User: Which surface of the target, a YdhG-like domain-containing protein, does this nanobody cover?

Target: MKTTSRPKSIEAYIARAPREVRGKLKELRAAIRKTAPKALEKISYGMPYYGYKGRLAYFAYAKAHIGLYVPPPVIAEHKKELKDYGTSTATVRFPLDKKLPIALIKKLIRARMKKNEAKTKKL

Starting nanobody: EVQLVESGGRLVRTGGSLRLSCAASGRIDDDYILGWFRQAPGKEREVVAAILPDTGHRWHADFVKGRFTISRDNAKNTVYLQMNSLKPEDTAVYYCAAPHLFSETGEYNYWGQGTQVTVSS

Predicted structure:
């Protein structure tokens, strides 16, 4: 199991995904873009990356989940709301056999945006 | 705290093969990239290949074009770089590293001390 090259765009990343995951990847992308319309969108380390006044988020698919990666401490600050999901310091995992919690995803992205804005003002 | 220790760098002839190993002492969280980086004399450090441990997805830099393969043995907490069809241009110090996806200053990044690979004509 190995990749031969990195995708050059998020469209290409999604197109390479198994068909059954593509809808959810598109949904996640749309949620991030709607919440952070001014964010830079690119491929970094072979996966979708978003920048907005600093690092905002990555996402990637796995066999049984989609991972959303958001800089600390956003995940820790939403631990109660994320209690039904697998998490780590900067990661939340969304099982593929359940609907994506779009409202919660937007909340996490918005929280990170506010933190990035606060950091920028101090500079 | 995680320490990364590379091994396997040596002198090889053009066209030869070499396998680098990187043993990790400790748990590497899901929000780290795990991979191989290299720095040739007078050049900037560049990423060669990486794995995102959470998803298992791998990628390789375009300049290796299928000559190098990253792999991971979770049971041994070890990552490998299989290098085939080596060229003199591959001569560099190779580092195993676990950069944090979101570190701005590198203070949460883990780097090995490097292992020298030299490819002779």

Reply: It covers strands bearing the target's M47, Y58, Y69 and R93, along with loops carrying Y45, R55 and A90. Numbering is sequential along each chain, with no antibody scheme. All structures and binding outcomes here are computed, with no measurements behind them.

User: Rank S103D against the starting design, our incumbent: which is predicted to bind more strongly?

Reply: The variant appears stronger and becomes the incumbent. Either CDR3 residue hydrogen-bonds through its backbone to target R55. Aspartate probably helps by adding negative charge near that arginine.

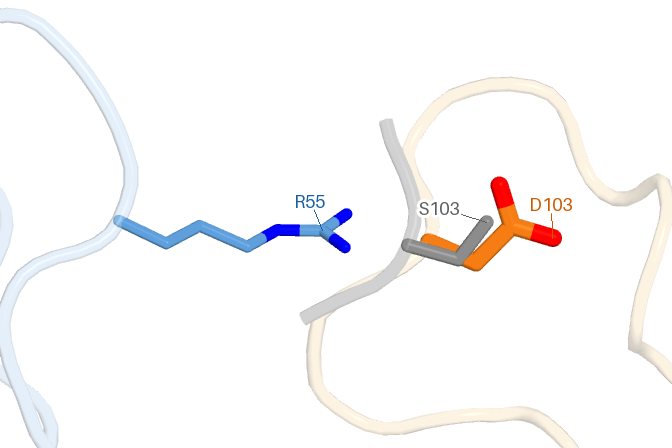
S103D beside target R55, with the old side chain gray, the new one orange and target residues blue. These views use one predicted model apiece and draw its polar contacts as dashes; the description keeps to bonds found in a majority of the models.

User: Does I33R impair predicted binding?

Reply: Yes, predicted binding is severely impaired, so the incumbent stays. The CDR1 isoleucine rests against target Y45, while the variant cannot be placed reliably. A long, charged side chain may fit poorly in these surroundings.

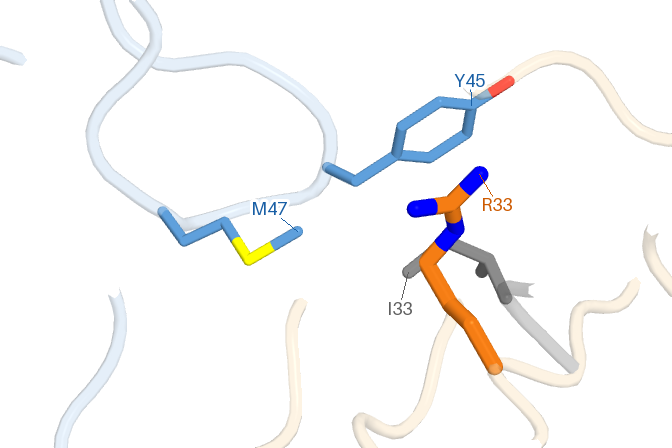
I33R laid onto the earlier design's pose, with target Y45 and M47.

User: If R58K were the only difference, would modelled binding remain the same?

Reply: Yes, it is expected to stay about the same, and the incumbent stands. Neither CDR2 residue steadily touches the target, though binder D30 gains contact with target T91.

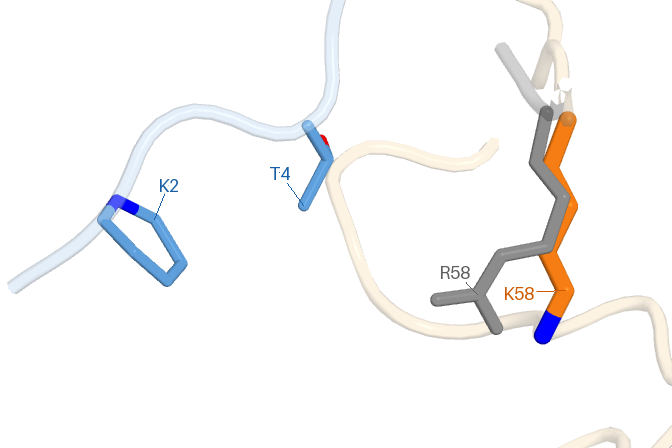
R58K with target K2 and T4.

User: What does R58I do to the complex's predicted strength?

Reply: Nothing notable is predicted, so binder R58 stays. Isoleucine also makes no lasting contact, although binder D30 and H60 now meet target T91 and T4, respectively. Charge at position 58 seems dispensable.

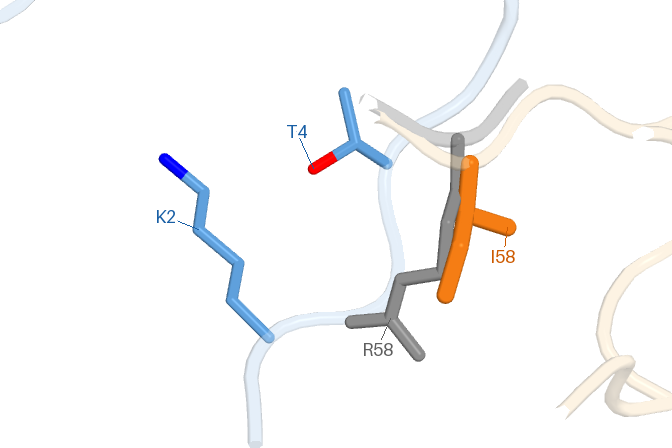
R58I with target K2 and T4.

User: Does I33R+P53V+P99L bring about stronger predicted binding?

Reply: Yes, stronger binding is predicted, and all three carry forward. Binder R33 lies against target Y45, as isoleucine did. CDR2 position 53 has no steady contact before or after, and CDR3 position 99 gives up its contact with Y45.

Elsewhere, binder D31 gains hydrogen bonds to target S88 and the backbone of A90 and T91. Binder W59 leaves target G46, while binder L101 loses its packing with target M47 and its backbone hydrogen bond to Y58. Since I33R alone fares badly, replacing the rigid prolines may let the loops accommodate arginine, but this round credits no single mutation.

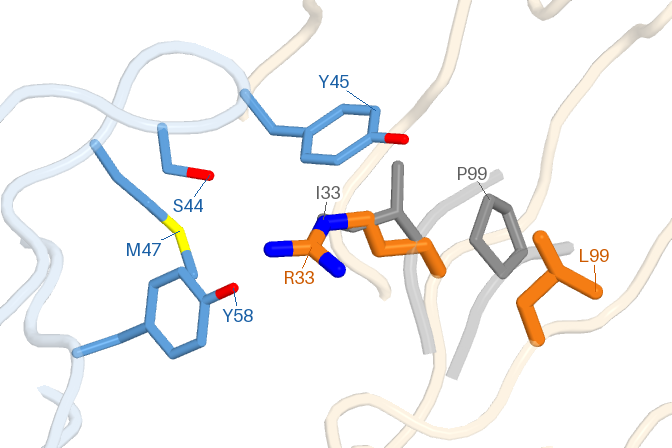
I33R+P99L with target S44, Y45, M47 and Y58.

User: Tell me whether F102L gains or loses predicted affinity.

Reply: It loses much of its predicted affinity and is dropped. In CDR3, F102 nestles among target R55, Y58, Y69, V70, P71 and A90, its backbone hydrogen-bonding to R55. The leucine variant has no dependable pose, suggesting that this largely nonpolar patch needs the broad ring.

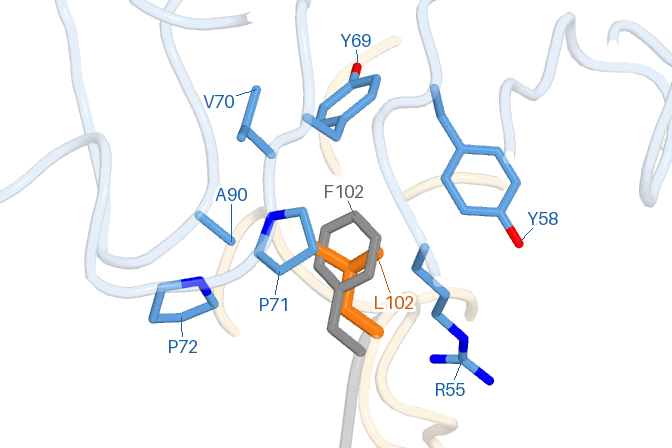
F102L with target R55, Y58, Y69, V70, P71, P72 and A90.

User: How does T55F rank against the incumbent?

Reply: The incumbent is predicted to bind far more strongly and stays. In CDR2, T55 sits against target Y61 and A62. With phenylalanine the binder's placement is uncertain, perhaps because the ring lacks room.

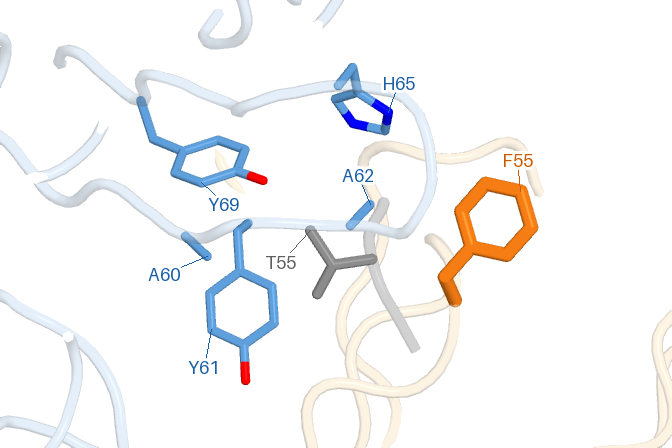
T55F laid onto the earlier design's pose, with target A60, Y61 and A62.

User: Is H57F expected to impair binding?

Reply: Yes, computed binding suffers greatly, and the mutation is discarded. Neither residue at this CDR2 position holds a steady contact in this round, so the contacts do not explain the loss.

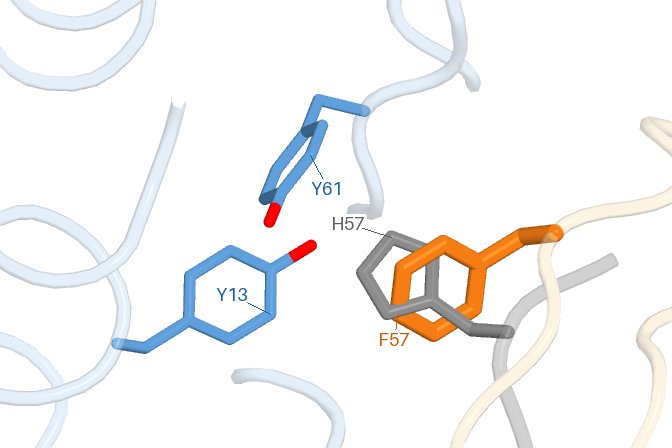
H57F with target Y13 and Y61.

User: With only D30T+D54N+E104Y changed, would predicted binding remain the same?

Reply: No, it is predicted to fall sharply, so none is kept. Binder D30 in CDR1 and D54 in CDR2 both form salt bridges with target R93, while E104 in CDR3 only grazes target R55. The variant finds no convincing pose. Removing the charges around R93 is a plausible cause, though the mutations' effects cannot be separated.

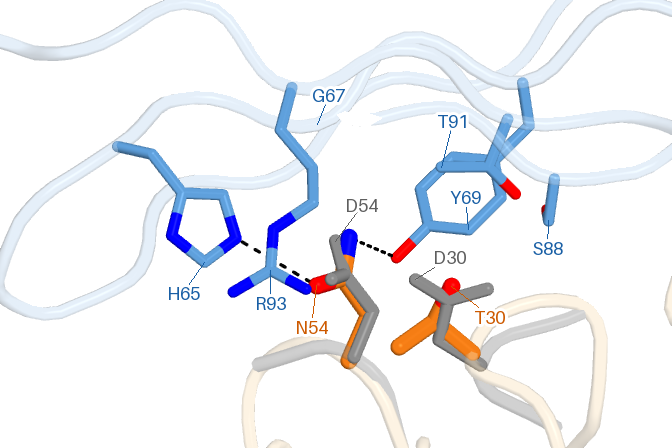
D30T+D54N with target H65, Y69, T91 and R93.

User: What does D31L do to the strength of the modelled complex?

Reply: It greatly weakens the modelled complex, so D31 stays. This CDR1 aspartate hydrogen-bonds to target S88 and T91 and to the backbone of T89, A90 and T91. Leucine's side chain cannot make such bonds, which probably explains why the variant has no reliable placement.

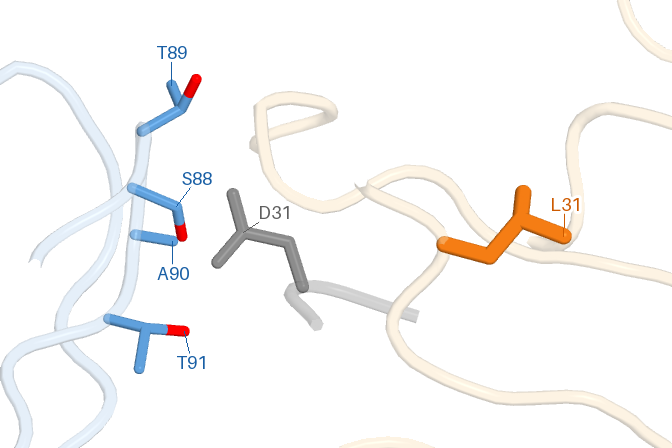
D31L laid onto the earlier design's pose, with target S88, T89, A90 and T91.

User: Does D54Y yield stronger predicted binding than the incumbent's?

Reply: No, predicted binding weakens drastically, and D54 is retained. Besides pairing with target R93, the aspartate hydrogen-bonds to target H65 and Y69. The variant's pose is unresolved, and a bulky, neutral tyrosine likely suits this polar site poorly.

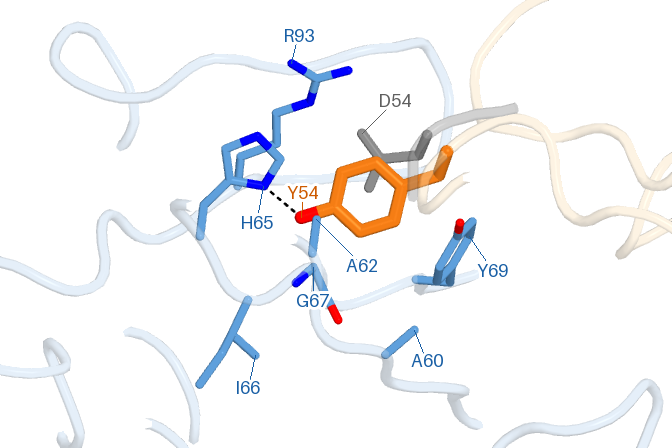
D54Y with target H65, G67, Y69 and R93.

User: Does the D29S variant gain or lose computed affinity?

Reply: It gains computed affinity and becomes the incumbent. The CDR1 aspartate merely brushes target S88, and serine makes no persistent contact. Shedding a charge beside binder D30 and D31 might help, but the contacts offer no clear explanation.

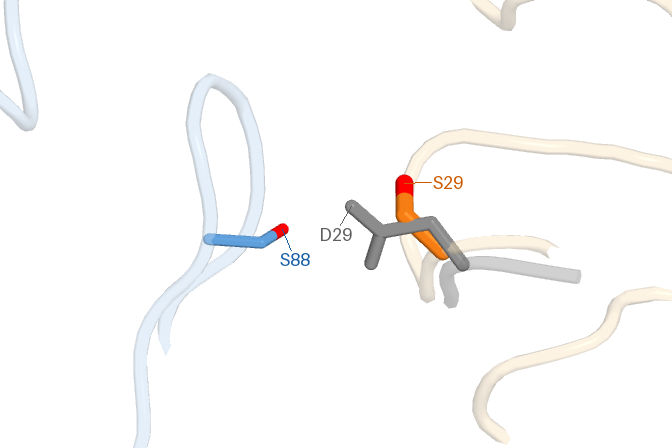
D29S with target S88.

User: Rank L52V against the incumbent.

Reply: The incumbent binds more strongly in the prediction and is kept. In CDR2, L52 touches target M47 and Y69, whereas valine reaches only M47. The shorter side chain apparently cannot span this hydrophobic patch.

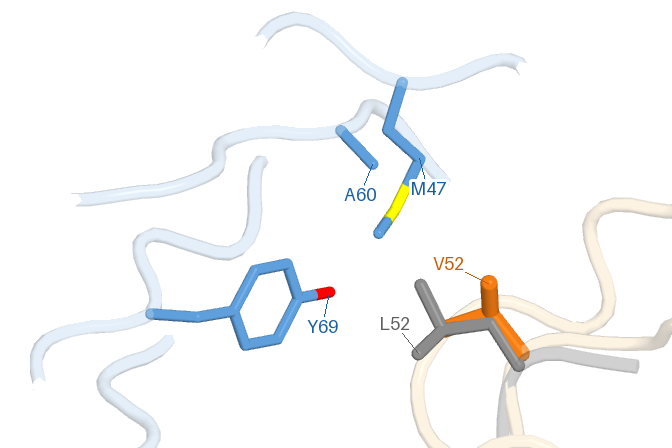
L52V with target M47, A60 and Y69.

User: Does D30E impair modelled binding?

Reply: No, it improves modelled binding and carries forward. Glutamate preserves the salt bridge to target R93, along with the packing and backbone hydrogen bond to target T91. It also packs against R93, so its extra length seems to improve the fit while keeping the charge.

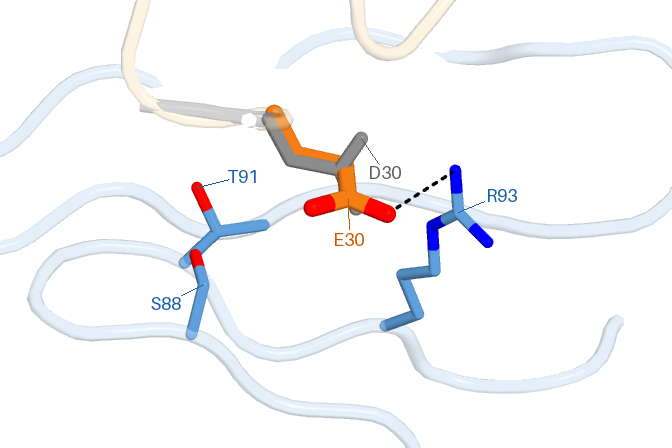
D30E with target S88, T91 and R93.

User: If D31N were the only difference, would expected binding hold steady?

Reply: No, a steep decrease is predicted, so the incumbent stands. Aspartate's hydrogen bonds with the target's S88 to T91 loop give way to an uncertain pose. Asparagine is similar in size but neutral, and swaps an acceptor oxygen for a donor group. Together with D31L, this suggests the loop needs the carboxylate itself.

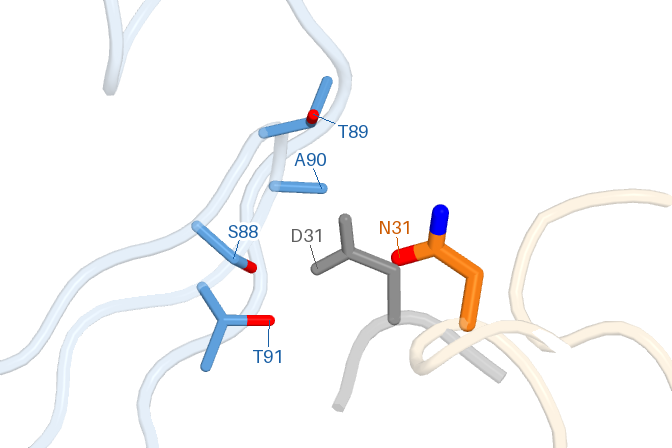
D31N with target S88, T89, A90 and T91.

User: What does H57M do to the complex's computed strength?

Reply: Nothing notable is predicted, and H57 stays. Histidine now skims target Y13, and methionine skims target Y61. Such marginal contacts fit a neutral result, and the loss with H57F seems to reflect something about phenylalanine more than a need for histidine.

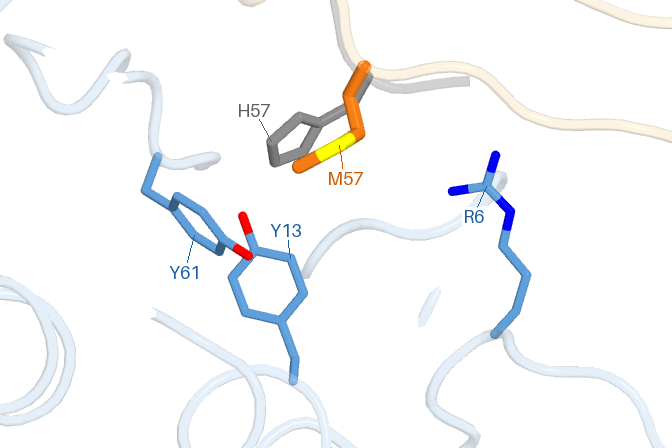
H57M with target R6, Y13 and Y61.

User: Does W59M bring about stronger predicted binding?

Reply: No, predicted binding is much weaker, so W59 stays. Both CDR2 residues lie against target R6 and Y45, so a lost partner does not explain it. Tryptophan's flat ring may cover the arginine and tyrosine better than a thin, flexible methionine does.

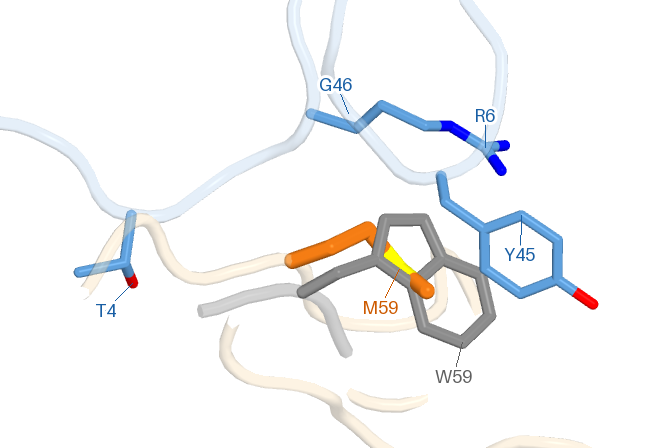
W59M with target T4, R6, Y45 and G46.

User: Which design is best overall?

Reply: The incumbent, carrying D29S+D30E+I33R+P53V+P99L+S103D, is predicted to bind far better than the start, and its interface is modelled with confidence.

Final nanobody: EVQLVESGGRLVRTGGSLRLSCAASGRISEDYRLGWFRQAPGKEREVVAAILVDTGHRWHADFVKGRFTISRDNAKNTVYLQMNSLKPEDTAVYYCAALHLFDETGEYNYWGQGTQVTVSS

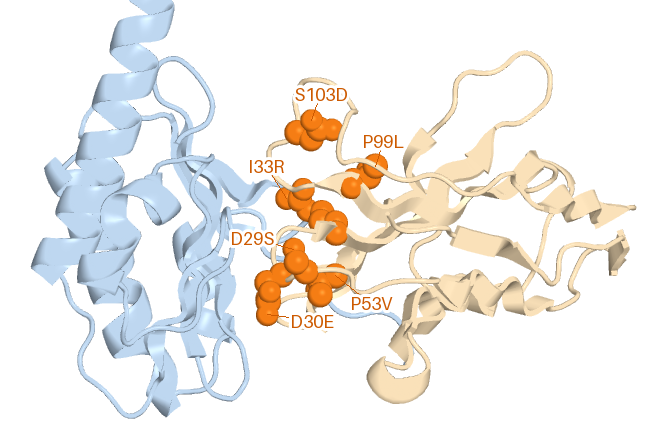
The whole final complex, with the target pale blue, the binder pale orange and side chains that differ from the start as orange spheres.

User: What does this target want from a binder?

Reply: The predictions favor well-placed carboxylates: binder E30 against target R93, binder D31 at the target's S88 to T91 loop, and binder D54 among target H65, Y69 and R93. They also favor D103 near target R55, but serine over aspartate at peripheral binder position 29.

For packing, they favor aromatic rings at binder F102, on the patch around target Y58 and Y69, and at binder W59, against target R6 and Y45. Leucine at binder position 52 spans target M47 and Y69, and compact binder T55 fits beside target Y61 and A62. Binder R33, which ends up against target Y45 and hydrogen-bonded to Y58, is favored only as tried with P53V+P99L.

Binder position 58 tolerates both replacements tried. The predictions argue against neutralizing binder D31 or D54, shrinking L52, W59 or F102, and putting phenylalanine at position 55 or 57.